# Fitting an antibody to the loops of DaaF

How can an antibody grip a surface that mixes charged side chains, exposed backbone and small nonpolar patches? Each polar group it buries gives up water and needs a new partner, while each nonpolar patch needs a close fit. That is the problem posed by DaaF, the F1845 fimbrial adhesin operon regulatory protein of Escherichia coli.

Target sequence: MKINKLTLNERKNDILSYFGEINAPCRTSEVAEHLGVSAYQARHYLQCLEKEGKIKRSPVRRGASTLWEISSIPP

Starting antibody Fv: VH: EVQLVQSGAEVKKPGSSVKVSCKASGGTYNKFSISWVRQAPGQGLEWMGAIGRITKRANYAQKFQGRVTITADESTSTAYMELSSLRSEDTAVYYCARRETYQYALEYWGQGTLVTVSS VL: NFMLTQPHSVSESPGKTVTISCTRSSGSDIAKYLQWYQQRPGSAPTTVIYEGNKRSSGVPDRFSGSIDSSSNSASLTISGLKTEDEADYYCQSTEFIDKVMVFGGGTKLTVL

A model of the two together, with the target as the first chain:
């Protein structure tokens, strides 16, 4: 099978679809594993989606890894 | 509007299998996972598992590991739940459900499918 | 995985207030991912409270949710009870590690 480089928009849409499949907030590492990219690359995509208002950070407990989820504010 | 329409009631013998379908339509971000929840007569709700409609990855409640298979066919926007080695205690209404778009509650429910397991 | 424990039944008179508890057996913070559902006979469940204390659209403000993190519990409070509130009520949450959803055992509310 031919493997093509995904565009930024394709990566962001993949992340949003992934969040629709998960019934709890996700760690950056979980998103990275899903996309097959580094945690650094995943965080970049997540920060882009956060700036766009499509996802948000969800602090769970003090000292825990950052969790991400779909924004609770409808567009 | 998100809608989930399930297949009809079934009567099965012990030891057989049942496969219930759930056709999804409507809504924004329409590729959300489909969960399966059952309810025996007079009993509580039991989450069985869910399927990611895009990734086709399923996860299951421990109680059902090994007996349940949840699949999806996106060409028909349909999810399936198959429960094998049926016993009388598997008699229940089986629901498919999808979470709300912006929060985690299961907001959209199918009408339920009664599966009766009797000799 | 954790369990969510609810009283089997509660009853109270019209106009009064009832509280239904939901206690998580172990683990992480209950608050953000805790839902309450109402189920009337013969119908699918409907969402009443999400994220521990937020009312779903169309739910009267006499329904409220609260979280007590110190006891790892949640409560659904219904004030000004009406006969149409007679139903089964379920709490539900999600395990972070394996993303498994868990329902409480359910509480039958009788309005006498």
């Amino acid at each position: 099978m031919k493997i093509n480089k995904l565009t930024l928009n394709e990566r962001k849409n993949d992340i949003l679809s992934y969040f629709g499949e998960i019934n709890a907030p996700c760690r950056t590492s979980e998103v990275a594993e899903h996309l097959g990219v580094s945690a650094y690359q995943a965080r970049h995509y997540l920060q882009c989606l956060e700036k766009e208002g499509k996802i948000k950070r969800s602090p769970v407990r003090r000292g825990a890894s950052t969790l991400w989820e779909i924004s609770s504010i409808p567009p | 509007e998100v809608q989930l329409v399930q297949s009809g009631a079934e009567v099965k013998k012990p030891g057989s299998s049942v496969k219930v379908s759930c056709k999804a339509s409507g809504g924004t971000y329409n590729k959300f996972s489909i969960s399966w929840v059952r309810q025996a007569p007079g009993q509580g709700l039991e989450w069985m598992g869910a399927i990611g409609r895009i990734t086709k990855r399923a996860n299951y409640a421990q109680k059902f590991q090994g007996r349940v298979t949840i699949t999806a066919d996106e060409s028909t926007s349909t999810a399936y739940m198959e429960l094998s080695s049926l016993r009388s205690e598997d008699t229940a209404v089986y629901y498919c459900a999808r979470r709300e778009t912006y929060q985690y509650a299961l907001e959209y429910w199918g009408q339920g499918t009664l599966v009766t397991v009797s000799s | 995985n954790f369990m969510l424990t609810q009283p089997h039944s509660v009853s109270e008179s019209p106009g009064k207030t009832v509280t239904i508890s939901c206690t998580r057996s172990s683990g992480s913070d209950i608050a953000k991912y805790l839902q309450w559902y109402q189920q009337r006979p013969g119908s699918a469940p409907t969402t009443v409270i999400y994220e521990g204390n937020k009312r779903s659209s169309g739910v009267p403000d006499r329904f409220s949710g609260s979280i007590d993190s110190s006891s790892n519990s949640a409560s659904l409070t219904i004030s000004g009870l009406k006969t149409e509130d007679e139903a089964d009520y379920y709490c539900q949450s999600t395990e972070f590690i394996d993303k498994v959803m868990v329902f409480g055992g359910g509480t039958k509310l009788t309005v006498l």

All structures and binding changes here are computed, and none is confirmed by measurement. Antibody residues carry the prefix VH or VL, target residues carry none, and numbering is sequential along each chain. Each step makes several swaps in the template, the best design so far, so its outcome belongs to the swaps together.

## 1. VH T55R, VH T101D, VL K99W

VH T55 hydrogen-bonds to E21, and VH T101 grazes I70. VL K99 touches I22, bonds to the P25 backbone and forms a salt bridge with E30. Can this variant out-bind the template?

Result: No, it is predicted to fall far short. No reliable pose emerges, but removing partners of two target glutamates is a plausible cause.

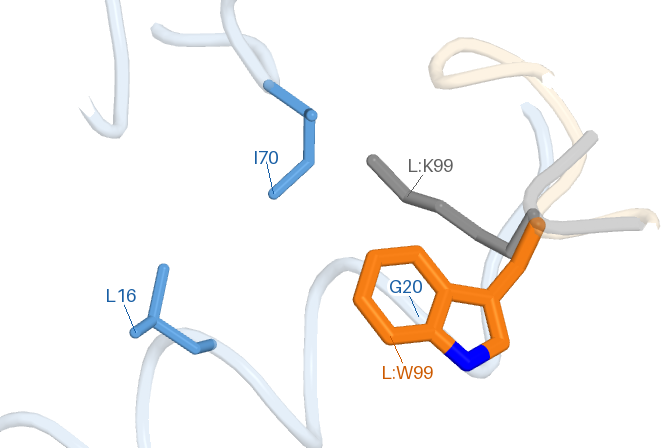
VL K99W with target L16, G20 and I70, showing the old side chain in gray, the new in orange and target residues in blue. Dashes in these pictures mark polar contacts in a single prediction; the discussion ignores those that don't recur across predictions.

## 2. VH F32Y, VL K32Y, VL V100T

VH F32 rests on G20, VL K32 pairs with E69, and VL V100 makes no lasting contact. Would these swaps help or hurt the interaction?

Result: Help, the prediction says, and this becomes the template. VL Y32 trades the salt bridge for packing against P59 and V60, and VL Y33 also reaches V60. VH Y32 only brushes G20, and VL T100 stays clear. Covering the nonpolar patch may explain the gain.

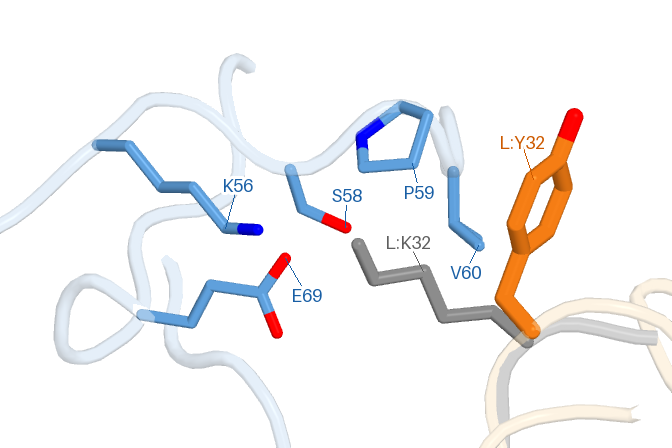
VL K32Y with target P59, V60 and E69.

## 3. VH K31S, VH R57K, VL I30Y

VH K31 skims S17, G20 and E21, VH R57 skims Y18 and H34, and VL I30 has no regular partner. Tighter or looser binding after these swaps?

Result: Tighter, as modelled, and all three carry forward. VH S31 hydrogen-bonds to E21 and the S17 backbone, while the other two make no lasting contact. A short hydroxyl side chain probably suits this helix end better than a long lysine.

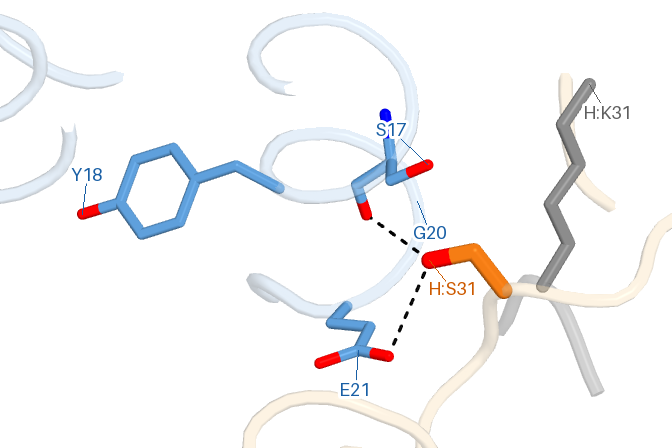
VH K31S with target S17, G20 and E21.

## 4. VH S31T, VH S33R, VH Y104W

VH S31 bonds to S17 and E21. VH S33 touches E21 and bonds to N23, while VH Y104 covers N23 and A24 and bonds to E69. Can larger residues out-bind the template?

Result: No, predicted binding is far weaker. VH T31 and VH W104 lose those hydrogen bonds. VH R33 reaches E21 and I22, but VH T55 and VH R99 each lose a bond there, suggesting crowding.

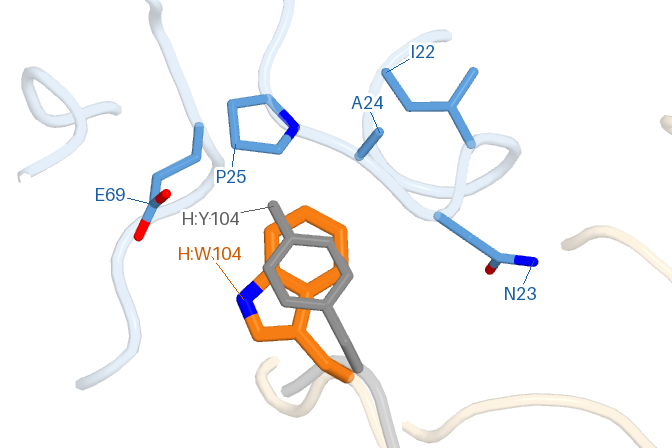
VH Y104W with target N23, A24 and E69.

## 5. VH S35Y, VH A50T, VH Y102T

VH S35 and VH A50 graze N23, while VH Y102 lies against S72, P74 and P75. Would the swaps help or hurt?

Result: Hurt, by prediction. VH Y35 meets N23, VH T50 has no partner, and VH S33 loses its N23 bond. VH T102 touches I70 through S72 but misses the prolines, which probably suit a flat ring better.

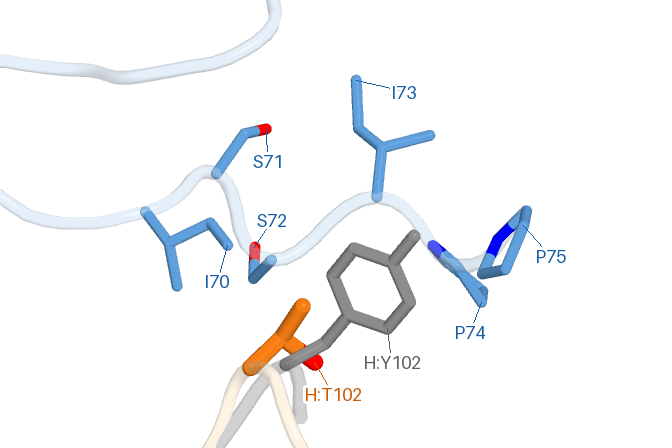
VH Y102T with target I70 through P75.

## 6. VH G52N, VL Y33T, VL F96L

VH G52 brushes E21. VL Y33 and VL F96 both cover P25 and V60, the first also bonding to S58 and E69, the second touching L67. Tighter or looser?

Result: Far looser in the prediction, with no dependable pose. Removing two rings may uncover the nonpolar patch, and asparagine may not fit where glycine sits.

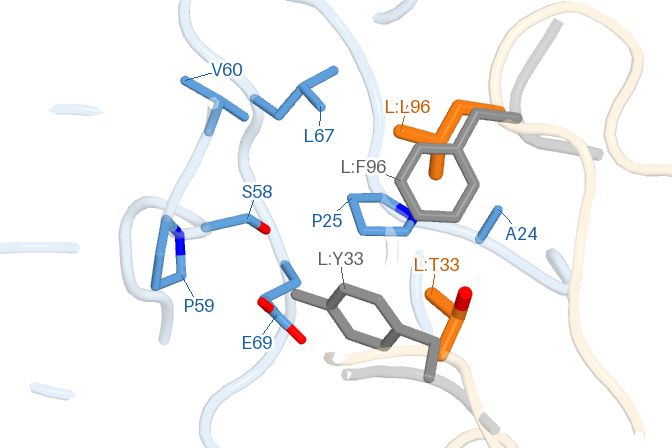
VL Y33T and VL F96L with target P25, S58, V60 and E69.

## 7. VH G52Y, VH Y104N, VL Y32L

VH G52 lies near E21, VH Y104 spans N23, A24 and E69, and VL Y32 touches V60. Can this variant beat the template?

Result: No, it is computed to fall far short. The pose shifts, putting VH Y52 on E21 and I22, VH N104 on N23 and VL L32 on S72, while VH S31 loses its bonds. Bulk replacing glycine may push the antibody out of register.

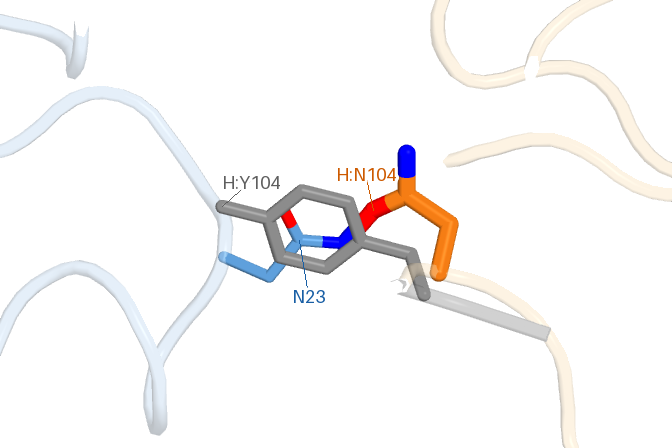
VH Y104N with target N23.

## 8. VH S31A, VH T101Q, VL S56P

VH S31 bonds to S17 and E21, VH T101 grazes I70, and VL S56 has no stable contact. Would these swaps help or hurt?

Result: Neither, really, in the prediction, so the template stays. VH A31 keeps packing without hydrogen bonds, while VH Q101 bonds to the L16 backbone. These may cancel, or small size may matter more than the hydroxyl at VH 31.

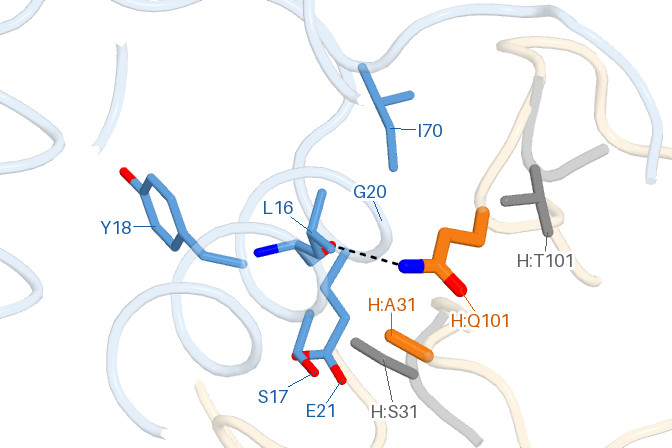
VH S31A and VH T101Q with target L16, S17, E21 and I70.

## 9. VH S33N, VH R99H, VH Y104F

VH S33 bonds to N23, VH R99 to the backbone of F19 and I22, and VH Y104 to E69. Tighter or looser afterwards?

Result: Much looser, as computed, and the pose is uncertain. Histidine probably cannot match arginine's reach to the backbone carbonyls, and phenylalanine has no hydroxyl to offer E69.

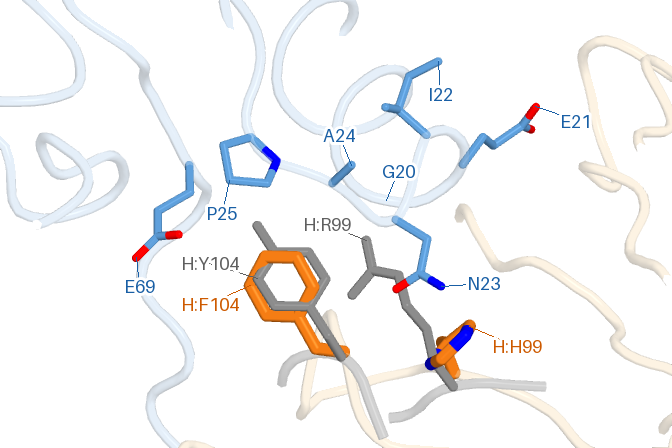
VH Y104F and VH R99H with target I22, N23 and E69.

## 10. VH Y32H, VH S33I, VL D29F

VH Y32 skims G20 and E21, VH S33 contacts E21 and N23, and VL D29 skims V60. Can this combination out-bind the template?

Result: No, it is predicted to trail badly. Isoleucine may crowd a polar spot, but there is no trustworthy pose to explain the loss.

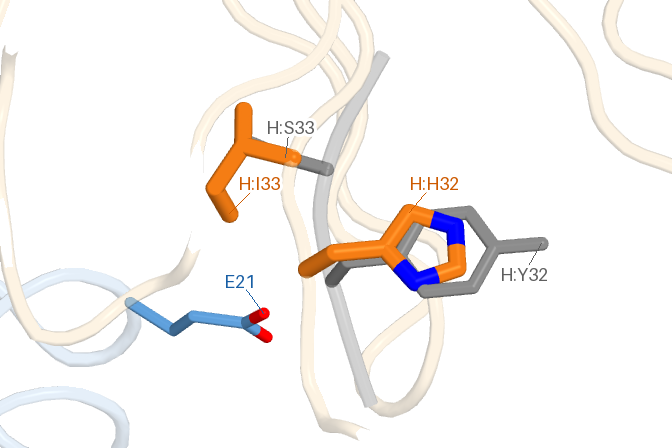
VH S33I and VH Y32H with target E21.

## 11. VH R99P, VL F96M, VL K99I

VH R99 holds the F19 and I22 backbone, VL F96 covers P25, V60 and L67, and VL K99 pairs with E30. Would these replacements help or hurt?

Result: Hurt, and heavily, according to the prediction. No clear pose forms, perhaps because neither proline nor isoleucine can supply the lost charges and side-chain hydrogen bonds.

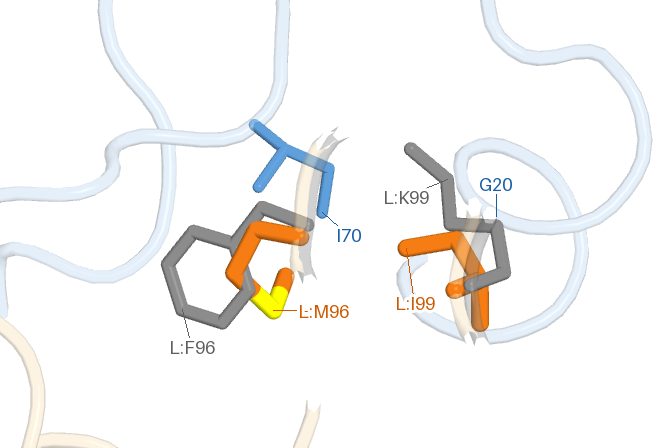
VL K99I and VL F96M with target G20 and I70.

## 12. VH S33R, VH S35L, VH R99Q

VH S33 bonds to N23, VH S35 grazes it, and VH R99 grips the backbone nearby. Tighter or looser?

Result: Far looser by computation, without a settled pose. An arginine at VH 33 apparently cannot stand in for the one at VH 99, though the leucine may also contribute.

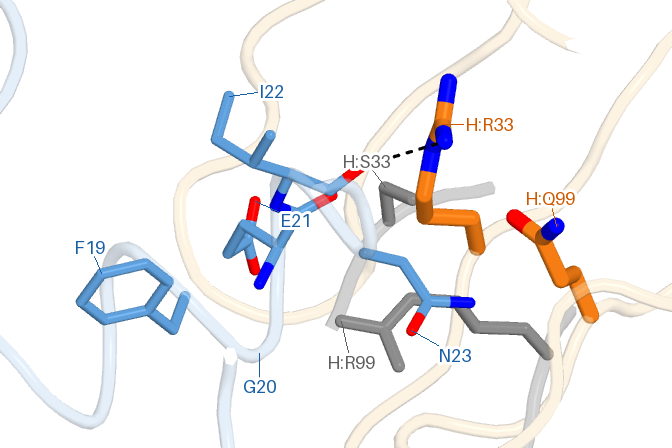
VH S33R and VH R99Q with target F19 through N23.

## 13. VH S31A, VH S33T, VL F96V

VH S31 bonds to S17 and E21, VH S33 bonds to N23, and VL F96 covers P25, V60 and L67. Can this variant out-bind the template?

Result: No, it is a predicted tie, and the template stays. VH A31 still packs, VH T33 keeps the N23 bond, and VL V96 retains only L67. VH Y104 loses its E69 bond, but a new salt bridge from VL D29 to R61 may offset the losses.

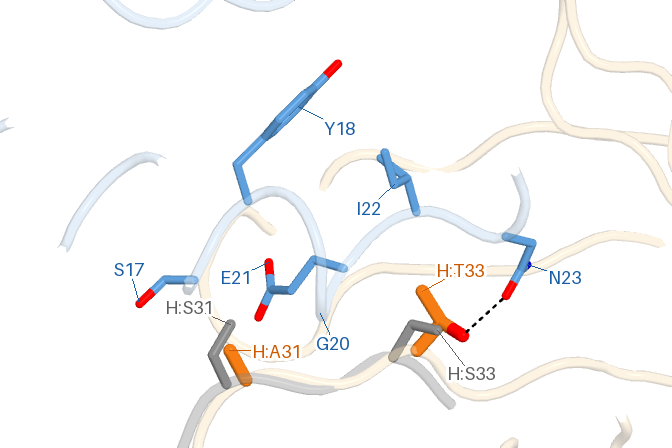
VH S33T and VH S31A with target S17, E21 and N23.

## 14. VH R99M, VL Y33S, VL K99I

VH R99 bonds to the target backbone, VL Y33 to S58 and E69, and VL K99 to E30 and the P25 backbone. Would swapping them help or hurt?

Result: Hurt, with a large predicted loss and no reliable pose. Methionine and isoleucine offer bulk without polar bonds, and serine is probably too short to replace tyrosine.

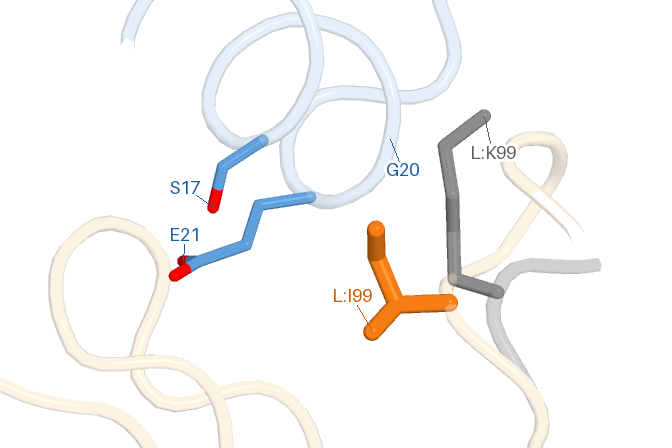
VL K99I with target S17, G20 and E21.

## 15. VH T101K, VL Y32K, VL M101F

VH T101 grazes I70, VL Y32 rests on V60, and VL M101 lies against N23. Tighter or looser?

Result: Far tighter, as predicted, and this becomes the template. VH K101 meets G20, and VL F101 covers N23. VL K32, the starting residue, regains its E69 salt bridge despite the nearby positive K56. Charge pairing and added packing may both contribute, and the gain in step 2 need not come from VL Y32.

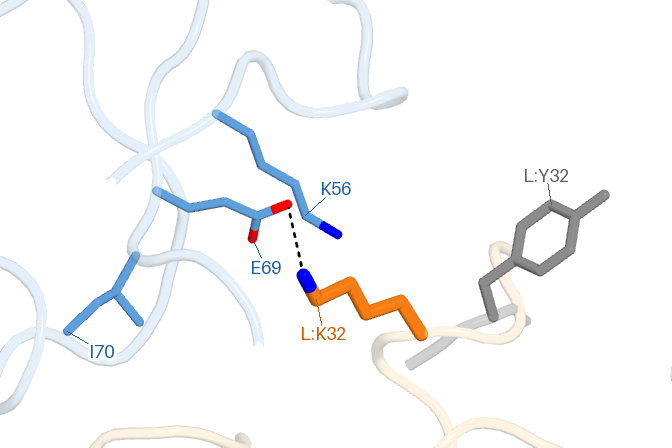
VL Y32K with target K56, E69 and I70.

## 16. VH K101Q, VL F96V, VL F101W

VH K101 touches G20, VL F96 covers P25 and V60, and VL F101 covers N23. Can this variant beat the new template?

Result: No, it falls short in the prediction. VL V96 keeps both partners and VL W101 adds a bond to the N23 backbone, but VH Q101 leaves G20 and VH S31 loses its E21 bond. Losses at the helix end may outweigh the added bond.

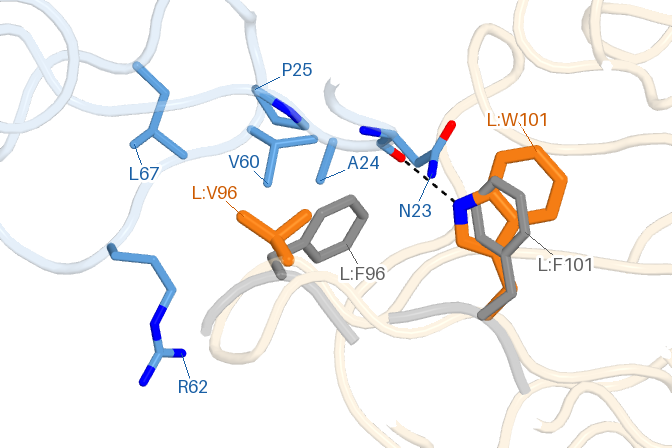
VL F96V and VL F101W with target N23, P25 and V60.

## 17. VL Y30M, VL I97D, VL K99R

VL Y30 now covers P59 and V60 and bonds to the R61 backbone. VL I97 brushes R62, and VL K99 pairs with E30. Would these swaps help or hurt?

Result: Hurt, by a wide computed margin. VL R99 keeps the salt bridge, while VL M30 and VL D97 make no lasting contact. Losing the tyrosine's hold on the loop is a likely contributor.

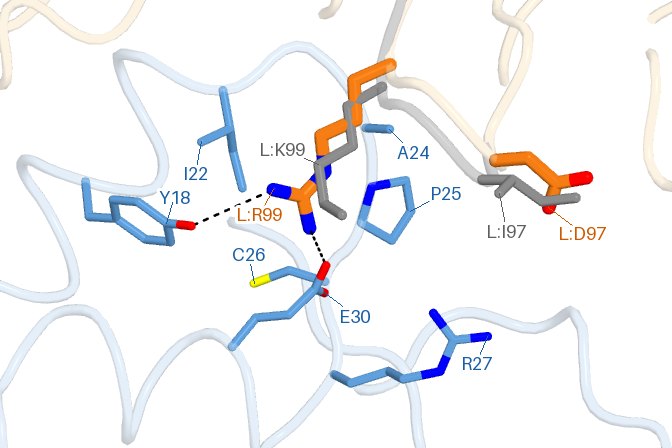
VL K99R and VL I97D with target Y18, C26 and E30.

## 18. VH I54Y, VH Y102T, VL F101L

VH I54 sits against S17 and E21, VH Y102 against I70 and S72 through P74, and VL F101 against N23. Tighter or looser?

Result: Looser, as modelled. VH Y54 gains a bond to D14 and VL L101 still touches N23, but VH T102 misses I73 and P74. As in step 5, threonine may cover too little of the target's tail.

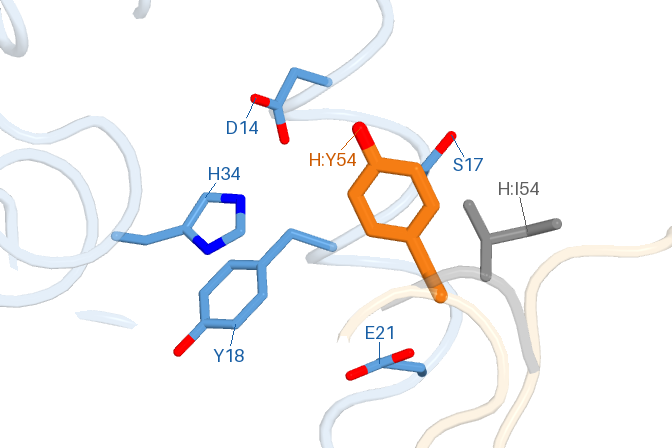
VH I54Y with target D14, S17 and E21.

## 19. VH Y32I, VH S33T, VL Y30I

VH Y32 bonds to E21 through its own backbone, VH S33 touches E21, and VL Y30 holds P59 through R61. Can this variant out-bind the template?

Result: No, it is predicted to fall far short. VH T33 bonds to the E21 backbone, but VH I32 only grazes E21 and VL I30 leaves the loop. Since VH S33T is tolerated in step 13, the lost tyrosines are the likelier causes.

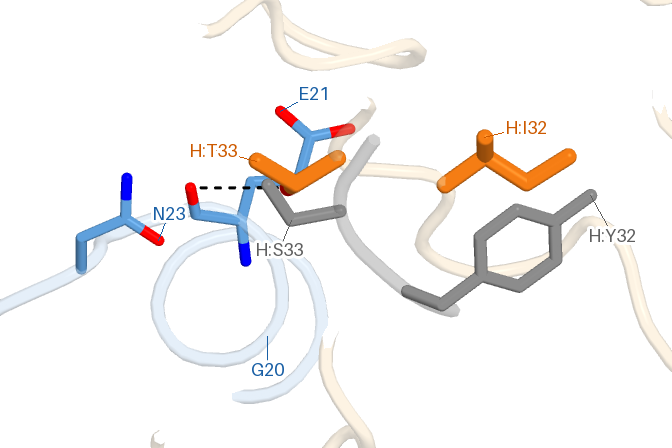
VH S33T and VH Y32I with target G20, E21 and N23.

## What DaaF wants from a binder

The best design comes from step 15 and is predicted to bind far better than the start. It carries VH K31S, VH F32Y, VH R57K, VH T101K, VL I30Y, VL V100T and VL M101F.

Final sequence: VH: EVQLVQSGAEVKKPGSSVKVSCKASGGTYNSYSISWVRQAPGQGLEWMGAIGRITKKANYAQKFQGRVTITADESTSTAYMELSSLRSEDTAVYYCARREKYQYALEYWGQGTLVTVSS VL: NFMLTQPHSVSESPGKTVTISCTRSSGSDYAKYLQWYQQRPGSAPTTVIYEGNKRSSGVPDRFSGSIDSSSNSASLTISGLKTEDEADYYCQSTEFIDKTFVFGGGTKLTVL

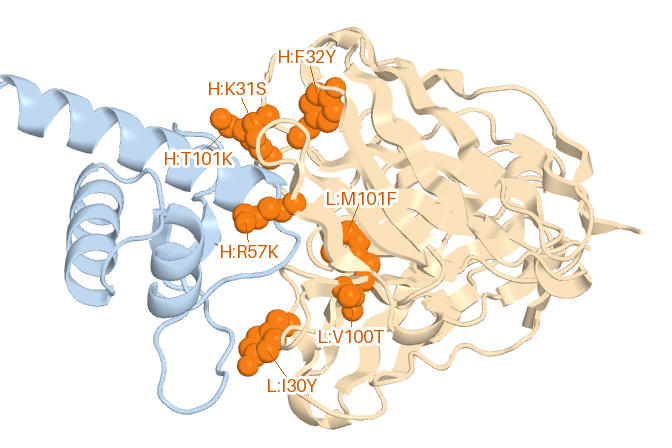
The whole final complex, with the target pale blue, the antibody pale orange and side chains that differ from the start as orange spheres.

The predictions favor surrounding E21 with hydrogen-bond donors: the hydroxyls of VH S31 and VH T55, and the backbone of VH 32 and VH 53 to 55. Nearby they favor small residues, with serine or alanine at VH 31, serine or possibly threonine at VH 33, and glycine at VH 52. Long positive side chains supply other polar anchors, with VH R99 on the backbone at the helix end, VL K99 at E30 and VL K32 at E69.

Across the loops, they favor aromatic rings. VL Y30 and VL Y33 cover the patch formed by P25, P59 and V60, VH Y102 covers the tail, and VH Y104 and VL F101 meet N23. VL F96 appears more negotiable.

Because the swaps come in groups, each preference is an inference. Taken together, the predictions argue against adding bulk at VH 33 or VH 52, replacing VH R99 or VL K99, and trading away the tyrosines of the final interface.